# Tuning an antibody against a bacterial carrier domain

The target is a carrier domain-containing protein from Gammaproteobacteria.

Target sequence: MNEGQVIELVKEVLVSDLDEITLETELNEDNWDSLAVVTFIALVNEKYDVVFPADKAIMAETVKDLLI

Starting antibody Fv, numbered sequentially along its heavy (H:) and light (L:) chains: VH: QVQLKQSDAELVKPGASVKISCKASGYTFTRFIIHWVKQKPEQGLDWIGYIIPLVGLTKYNEKFKDKVTLTADKSSSTASMHLNSLTSEDSAVYFCKRGFRRSDYWGQGTTLTVSS VL: DILMTQSHKFMSTSVGDRVSITCKASQDVEKYLAWYQQKPGRSPKVLIYSASKRYTGVPDRFTGSGSGTDFTLTISNVQSEDLTDYFCQQLGVSPYTFGVGTKLELK

Computed backbone of the complex, before any changes:
């Protein structure tokens, strides 16, 4: 996945009222809970036929950390 | 107030099994991952594994995969760890912990003593 | 498994001093390093996550630094309540391994 693809997926997951999602956007307890993680993994699989590593999604601290 | 309340200390015989529970309150149980940690006084801390209560997905430290089974019961907001075929090496304090990222909610610990 | 080495089991210091506790990973763990404090009979407490970020409510005298394999927890202006145990944990590669800990003692 490229940067634009990851950003679009994160926008969809966060159901975002955030004005802007960038690679530096923080993924924390408030916005990146278990539902967000599971939804992100499911969307990656649905759109790109890729099994995203759960550990990488769980441990992500910023959107950039989802570029693997 | 977020709280993880663990079951009481256990004294058990070798070869037995035990279940250590971790009841969550003060938050939506399915929103966060529960990790389990083993602590022996002179050997430090070992990460056992985690469970995602929302979907029941688990991951284990390979060292514990044949010893430990992690479960979560959404209806009671309780995560549990089952240890089988107990030996003296399983004697330790066991902690549940909610998440890693900006999360500092630990259970109080459960002391397991395996004694002949 | 990634071995986390805290080279000193014990370190002596005085109230008001600056002390640095080190942690070395056997492999590159990028920024994925946490520091914990633990008092006797208590659960561990997160001080630092992502190598350098303080957890909410942690005094600014606690500073984390480093990346890759070499990490440091620095405590400036040591207080009497800081004289306890400190552990690092890598969170980069499962299994998420801990250092054996460093006990900070009064000189």
């Amino acid at each position: 996945m490229n940067e634009g693809q990851v950003i679009e997926l994160v926008k969809e997951v966060l159901v975002s009222d955030l004005d802007e999602i960038t690679l530096e956007t923080e993924l924390n307890e408030d916005n990146w809970d278990s539902l967000a993680v599971v939804t992100f993994i499911a969307l990656v699989n649905e759109k790109y036929d890729v099994v995203f590593p759960a550990d990488k999604a769980i441990m992500a601290e910023t959107v950039k950390d989802l570029l693997i | 107030q977020v709280q993880l309340k663990q079951s009481d200390a256990e004294l058990v015989k070798p070869g037995a099994s035990v279940k250590i529970s971790c009841k969550a309150s003060g938050y939506t149980f399915t929103r966060f991952i529960i990790h389990w940690v083993k602590q022996k006084p002179e050997q430090g801390l070992d990460w056992i594994g985690y469970i995602i209560p929302l979907v029941g997905l688990t991951k284990y430290n390979e060292k514990f995969k044949d010893k430990v089974t992690l479960t979560a019961d959404k209806s009671s907001s309780t995560a549990s760890m089952h240890l089988n075929s107990l030996t003296s090496e399983d004697s330790a304090v066991y902690f549940c912990k909610r998440g890693f990222r900006r999360s500092d909610y630990w259970g109080q610990g459960t002391t397991l003593t395996v004694s002949s | 498994d990634i071995l986390m080495t805290q080279s000193h089991k014990f370190m002596s210091t005085s109230v008001g001093d600056r002390v640095s506790i080190t942690c070395k990973a056997s492999q590159d763990v990028e920024k994925y390093l946490a520091w914990y404090q633990q008092k006797p009979g208590r659960s561990p407490k997160v001080l630092i996550y992502s190598a350098s970020k303080r957890y909410t409510g942690v005094p600014d005298r606690f500073t984390g630094s480093g990346s890759g394999t070499d990490f440091t927890l620095t405590i400036s202006n040591v207080q009497s309540e800081d004289l306890t145990d400190y552990f690092c944990q890598q969170l980069g590669v499962s299994p998420y391994t801990f250092g054996v800990g460093t006990k900070l003692e009064l000189k």

All structures and binding effects here are computed predictions, not measurements.

## 1. CDR-H2 and CDR-L3

Would we expect weaker binding with isoleucine in place of H:Thr58, tyrosine in place of L:Leu91 and glutamine in place of L:Ser94? Yes, weaker binding is predicted, so the starting antibody remains the parent sequence.

L:Tyr91 trades packing on the target's Met59 for a hydrogen bond to Glu61, L:Gln94 settles against Asp55, and H:58 remains uninvolved. Salt bridges from H:Lys59 to Asp55 and H:Arg98 to Glu29 disappear, perhaps outweighing the gains.

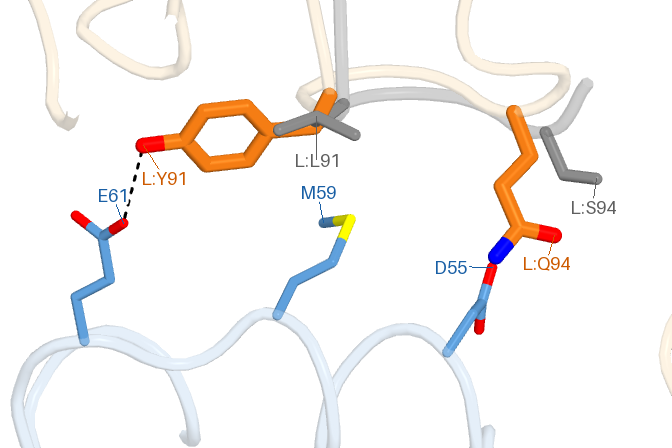
Tyrosine at L:91 and glutamine at L:94 near Asp55, Met59 and Glu61, with old side chains gray, new ones orange and target residues blue. Dashes in these pictures mark polar contacts in a single prediction; a bond that most other predictions lack is treated as absent in the text.

## 2. CDR-L1 and the light framework

Do serine in place of L:Tyr32 and lysine in place of L:Tyr49 improve predicted binding? No, they bring a large regression.

In the parent sequence, L:Tyr32 hydrogen-bonds to the target's Asp65 and L:Tyr49 grazes Glu61. Removing both rings may cost structural support, but this candidate has no reliable placement to inspect.

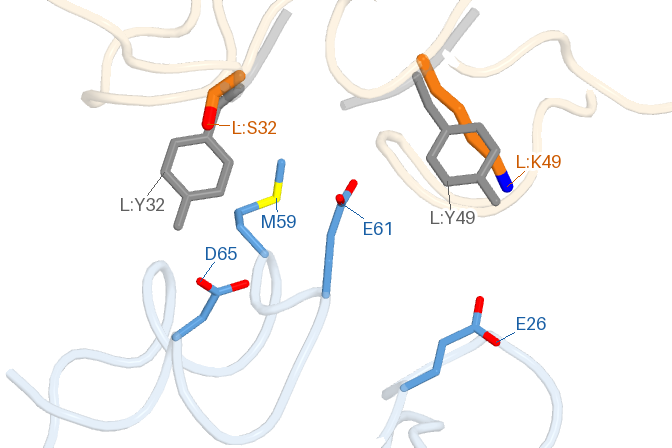
Serine at L:32 and lysine at L:49, with the target's Met59, Glu61 and Asp65.

## 3. CDR-H2 and CDR-L3

Could histidine in place of H:Lys59 and isoleucine in place of L:Leu91 tighten the hold? No, the modelled hold is looser.

The lysine forms a salt bridge with the target's Asp55, which the shorter, mostly neutral histidine only brushes. L:Ile91 also gives up the leucine's packing on Met59, though L:Tyr96 moves in there.

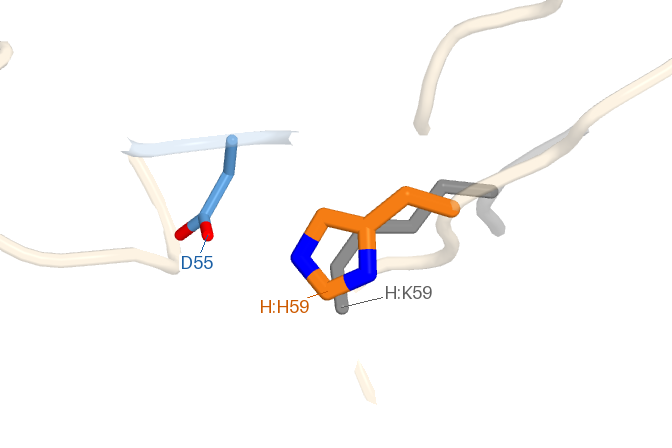
Histidine at H:59 beside the target's Asp55.

## 4. CDR-H2 and CDR-H3

Should binding weaken with histidine in place of H:Ile52, phenylalanine in place of H:Leu54, asparagine in place of H:Leu57 and lysine in place of H:Arg102? Yes, much weaker binding is anticipated.

The original CDR-H2 residues lie along the target's helices, with H:Leu54 against Ser34 and Leu35, while H:Arg102 pairs with Glu26. Bulkier or more polar replacements may fit those helices poorly, though the candidate's position is too uncertain to tell.

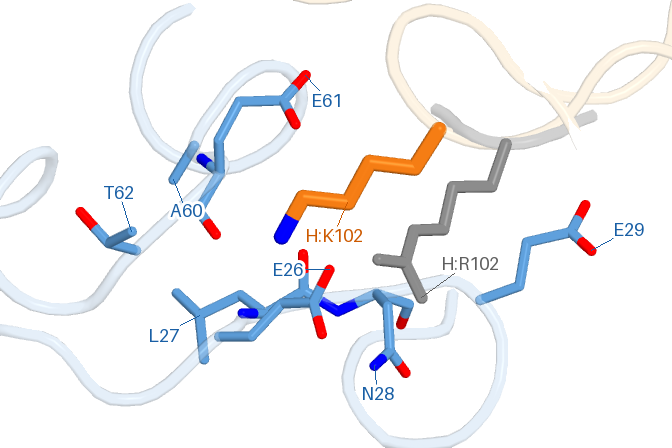
Lysine at H:102, overlaid on the parent's pose, near the target's Glu26, Asn28 and Glu29.

## 5. CDR-H1, CDR-L1 and CDR-L3

Is binding improved by threonine in place of H:Ile33, arginine in place of L:Lys31, phenylalanine in place of L:Tyr32 and tyrosine in place of L:Gly92? Yes, an improvement is predicted, and all four substitutions enter the parent sequence.

L:Arg31 pairs with the target's Glu61 as well as Asp65, where lysine reached only Asp65; arginine's broad charged tip suits such neighboring acids. L:Phe32 packs on Asp65 instead of hydrogen-bonding, and L:Tyr92 adds a backbone hydrogen bond to Lys56. H:Thr33 keeps the packing on Ile58, now joined by H:Ile52. The credit cannot be divided.

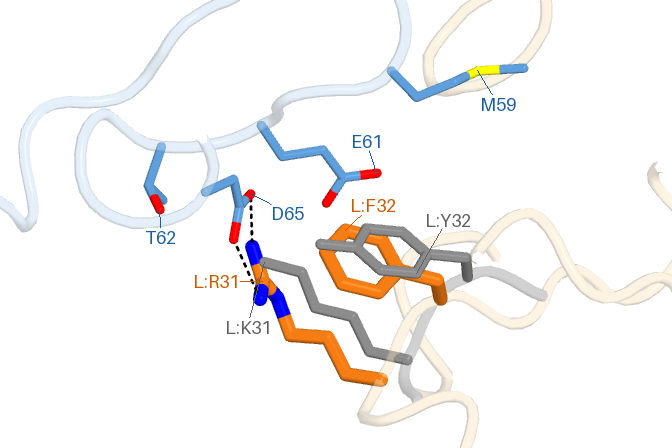
Arginine at L:31 and phenylalanine at L:32, with the target's Glu61 and Asp65.

## 6. CDR-H2, CDR-L2 and CDR-L3

Might isoleucine in place of H:Leu57, alanine in place of L:Ser50 and lysine in place of L:Ser94 give a firmer grip? No, the computed grip is far looser.

H:Leu57 only skims the target's Ala54, but L:Ser50 hydrogen-bonds to Glu61 and L:Ser94 to Asp55. Losing those hydroxyls is a plausible cause, although no dependable complex emerges.

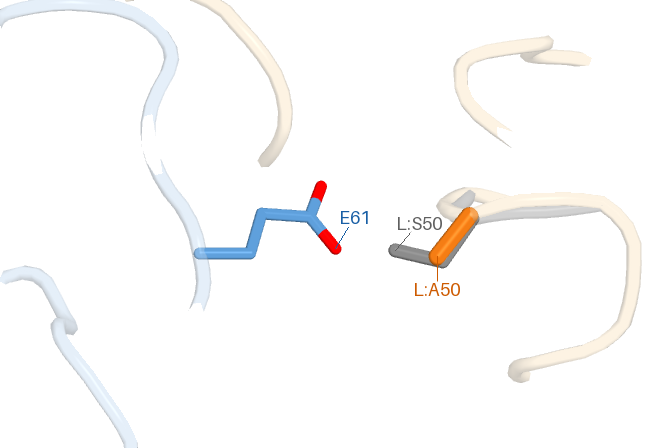
Alanine at L:50, overlaid on the parent's pose, beside the target's Glu61.

## 7. CDR-H1 and CDR-H3

Would we anticipate poorer binding with glutamate in place of H:Arg31 and tyrosine in place of H:Arg101? Yes, far poorer binding is predicted, with no settled binding position.

H:Arg31 forms a salt bridge with the target's Asp33 and hydrogen-bonds to Ser34 and the Glu29 backbone, while H:Arg101 rests on Met59. Glutamate would bring negative charge to an already acidic loop, probably causing repulsion.

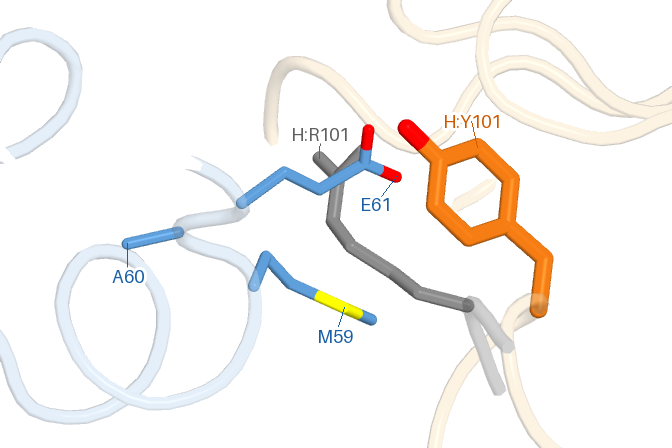
Tyrosine at H:101, overlaid on the parent's pose, near the target's Met59, Ala60 and Glu61.

## 8. CDR-H1 and CDR-H3

Do aspartate in place of H:Arg31, glutamine in place of H:Arg98 and leucine in place of H:Phe100 make a better binder? No, the prediction is a large regression.

The substitutions remove the charges that pair with the target's Asp33 and Glu29, along with the ring against Met59. Charge mismatch is again plausible, but the new contacts cannot be trusted.

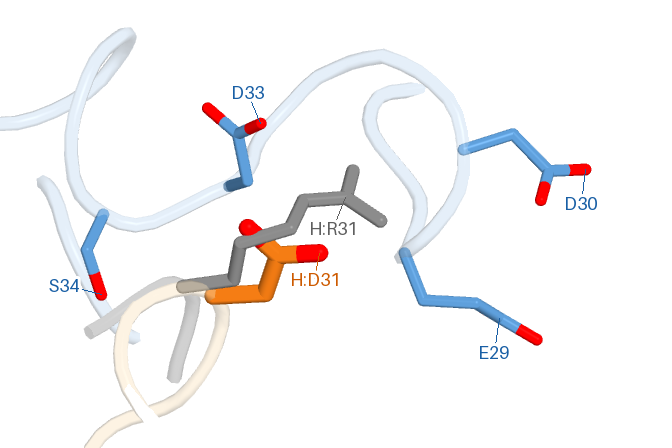
Aspartate at H:31, with the target's Glu29, Asp30, Asp33 and Ser34.

## 9. CDR-H1, CDR-H2 and CDR-L3

Could serine in place of H:Arg31, isoleucine in place of H:Val55, histidine in place of H:Lys59 and tyrosine in place of L:Ser94 strengthen the hold? No, a much looser hold is expected.

The arginine facing the target's Asp33 goes, H:55 grows against Val38, and both residues near Asp55 change. Without a credible modelled complex, the cause stays open.

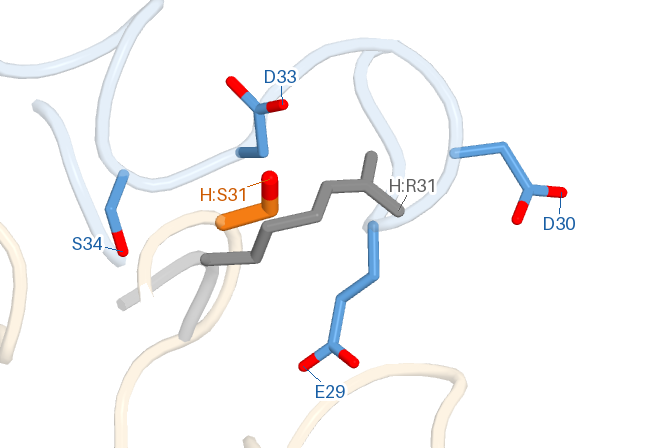
Serine at H:31, with the target's Glu29, Asp33 and Ser34.

## 10. CDR-H1 and CDR-H3

Should binding suffer with serine in place of H:Arg31 and asparagine in place of H:Phe100? Yes, weaker binding is anticipated.

H:Ser31 keeps the backbone-mediated hydrogen bonds to the target's Ser34 but loses Asp33 and Glu29, suggesting that arginine's reach and charge matter. Polar H:Asn100 only grazes Ile58 and Met59, and H:Thr33 slips off Ile58.

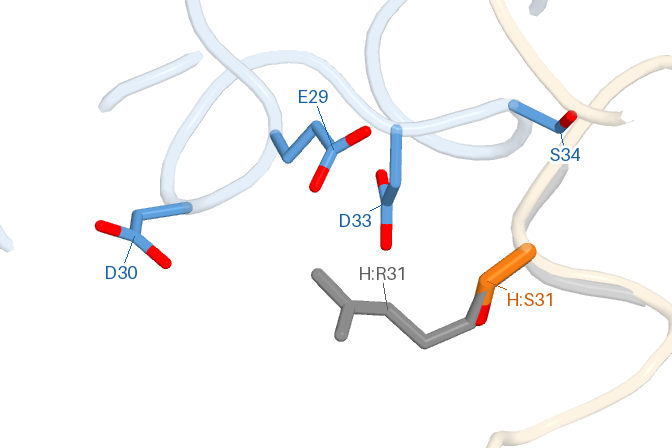
Serine at H:31 near the target's Asp33 and Ser34.

## 11. CDR-L1 and CDR-L2

Are leucine in place of L:Arg31 and histidine in place of L:Ser50 an improvement? No, predicted binding regresses.

Uncharged leucine abandons the salt bridges to the target's Glu61 and Asp65, and L:His50 leans on Glu61 without the serine's hydrogen bond. A new salt bridge from H:Arg102 to Glu61 apparently fails to compensate.

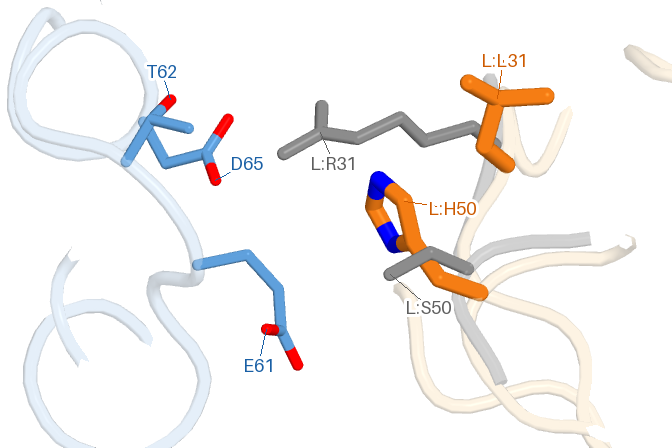
Leucine at L:31 and histidine at L:50, with the target's Glu61 and Asp65.

## 12. CDR-H1, CDR-L1 and CDR-L3

Might lysine in place of H:Arg31, tyrosine in place of L:Arg31 and phenylalanine in place of L:Leu91 tighten the grip? No, the modelled grip is far looser.

Despite its charge, H:Lys31 loses the salt bridge to the target's Asp33 and the hydrogen bond to Glu29. L:Tyr31 still touches Glu61 and Asp65, but without charge pairing. These losses seem to outweigh L:Phe91's closer packing on Met59.

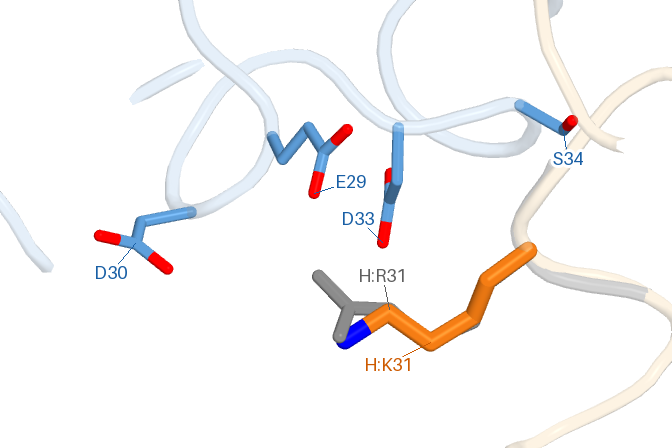
Lysine at H:31, with the target's Glu29, Asp33 and Ser34.

## 13. CDR-H3

Would we expect weaker binding with phenylalanine in place of H:Gly99 and alanine in place of H:Phe100? No, better binding is predicted, and both join the parent sequence.

The ring effectively moves back one position. Where glycine made no lasting contact, H:Phe99 covers the target's Ile58 and Met59; the old H:Phe100 packed only on Met59. H:Ala100 sits against Glu29, and H:Arg101 shifts toward Asn28. Fuller coverage of the hydrophobic patch may offset the lost salt bridge between H:Arg98 and Glu29.

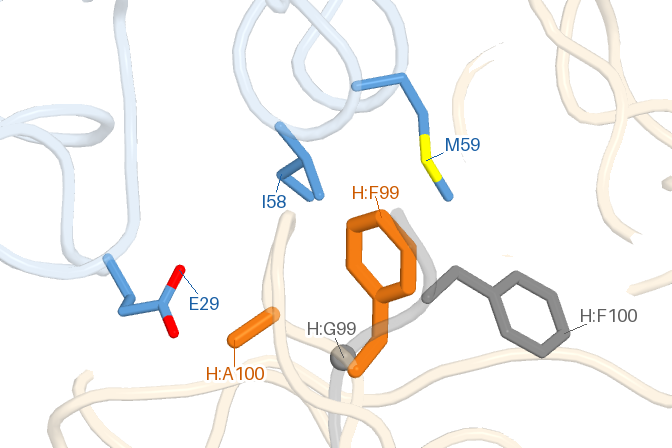
Phenylalanine at H:99 and alanine at H:100, with the target's Glu29, Ile58 and Met59.

## 14. CDR-H3 and CDR-L2

Is binding improved by proline in place of H:Arg101, glycine in place of H:Arg102 and histidine in place of L:Tyr55? Yes, an improvement is computed, and all three enter the parent sequence.

H:Pro101 gives up arginine's hydrogen bonds to the target backbone but packs on Leu27, Asn28 and Trp32, and H:Arg98 regains Glu29. H:Gly102 drops the Glu26 salt bridge, L:Arg31 disengages, and L:55 has no stable contact either way. The contacts alone don't explain the gain; proline and glycine may favor a better-fitting turn.

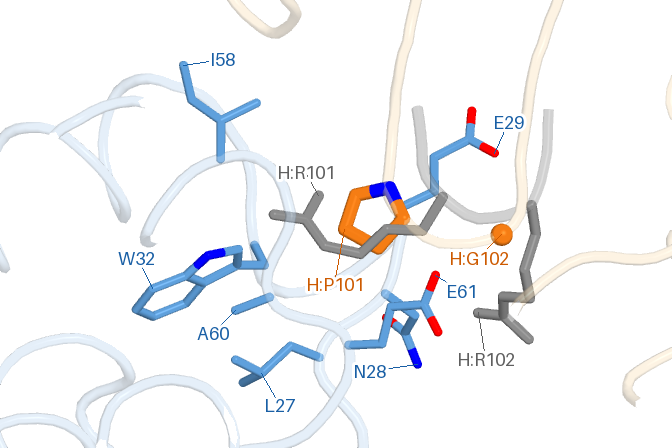
Proline at H:101 and glycine at H:102, with the target's Leu27, Asn28 and Trp32.

## 15. CDR-H1 and CDR-H2

Could alanine in place of H:Phe32 and leucine in place of H:Val55 give a tighter hold? No, the predicted hold is looser.

Leucine meets the target's Val38 as valine does. Alanine gains a backbone hydrogen bond to Ser34 but loses the ring's packing on Glu29 and Asp33, and H:Thr33 leaves Ile58. The missing ring looks the likelier cause.

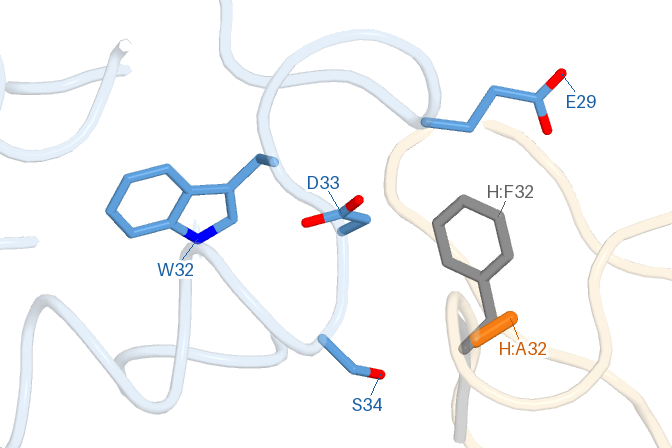
Alanine at H:32 near the target's Glu29, Asp33 and Ser34.

## 16. CDR-H1 and CDR-L1

Should binding fall with lysine in place of H:Phe32 and asparagine in place of L:Arg31? Yes, much weaker binding is anticipated.

H:Lys32 replaces ring packing with hydrogen bonds to the target's Glu29 and Ser34, but forms no salt bridge. H:Arg31 loses Glu29, H:Thr33 loses Ile58 and H:Pro101 loses Leu27, suggesting a wider disturbance. L:Asn31 merely brushes Glu61.

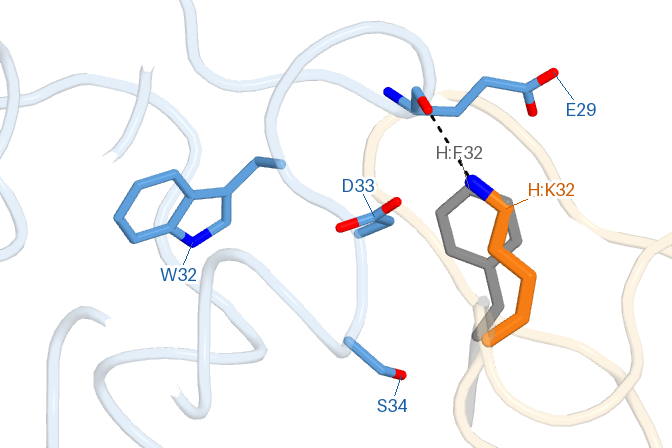
Lysine at H:32, with the target's Glu29, Asp33 and Ser34.

## 17. CDR-H1, CDR-H3 and CDR-L1

Do lysine in place of H:Phe32, phenylalanine in place of H:Ala100 and glycine in place of L:Arg31 improve binding? No, a regression is predicted.

H:Phe100 spreads over the target's Asn28, Glu29 and Trp32, seemingly pushing H:Pro101 off Leu27 and Asn28 toward Met59 and Glu61. H:Lys32 again bonds to the Glu29 backbone while H:Arg31 lets go, and L:31 stays out of contact.

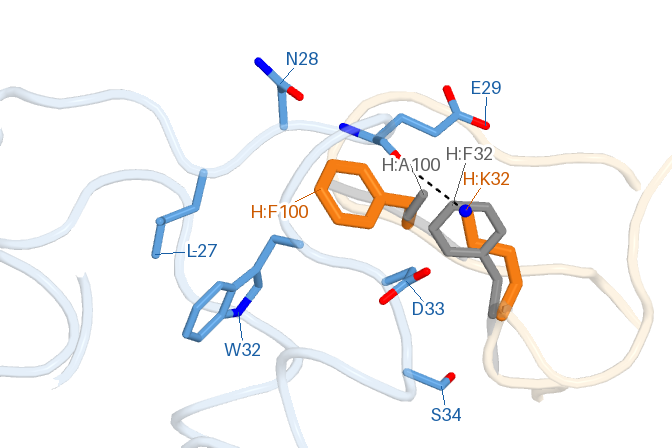
Lysine at H:32 and phenylalanine at H:100, with the target's Asn28, Glu29 and Trp32.

## What this target wants

The best design is candidate 14, which includes the substitutions of candidates 5 and 13. It has a confidently modelled interface and is predicted to bind far better than the starting antibody.

Final sequence: VH: QVQLKQSDAELVKPGASVKISCKASGYTFTRFTIHWVKQKPEQGLDWIGYIIPLVGLTKYNEKFKDKVTLTADKSSSTASMHLNSLTSEDSAVYFCKRFAPGSDYWGQGTTLTVSS VL: DILMTQSHKFMSTSVGDRVSITCKASQDVERFLAWYQQKPGRSPKVLIYSASKRHTGVPDRFTGSGSGTDFTLTISNVQSEDLTDYFCQQLYVSPYTFGVGTKLELK

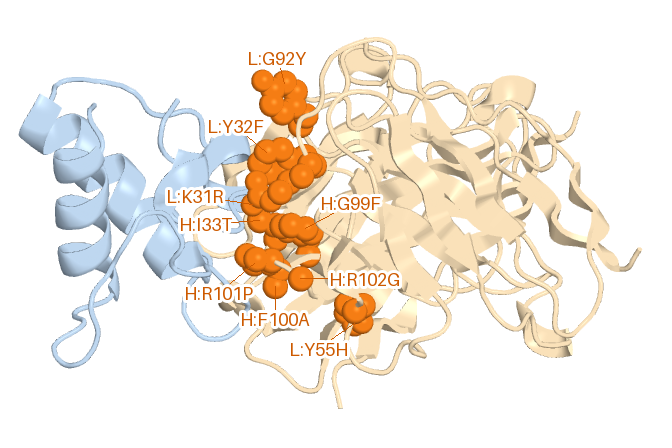
The final complex, with the target pale blue, the binder pale orange and side chains that differ from the start as orange spheres.

The predictions favor arginine at H:31 and H:98, facing the target's acidic Asp33 and Glu29, with phenylalanine at H:32 against both. They favor covering Ile58 and Met59 with H:Phe99, supported by H:Thr33, H:Tyr50, H:Ile52 and L:Tyr96, and following it with a compact alanine, proline and glycine turn beside Leu27 to Trp32. Aliphatic H:Leu54 and H:Val55 suit Leu35 and Val38. On the light chain, L:Ser50 supplies a hydroxyl to Glu61, L:Phe32 a ring against Asp65, and L:Tyr92 a backbone-mediated bond to Lys56.

Because substitutions came in groups, individual preferences remain inferences. Still, the predictions argue against replacing H:Arg31, especially with an acid, removing the H:Phe32 ring, or losing the L:Ser50 hydroxyl. Nor do they reward positive charge everywhere: even on this acidic target, a well-fitting neutral turn can outdo a pair of arginines.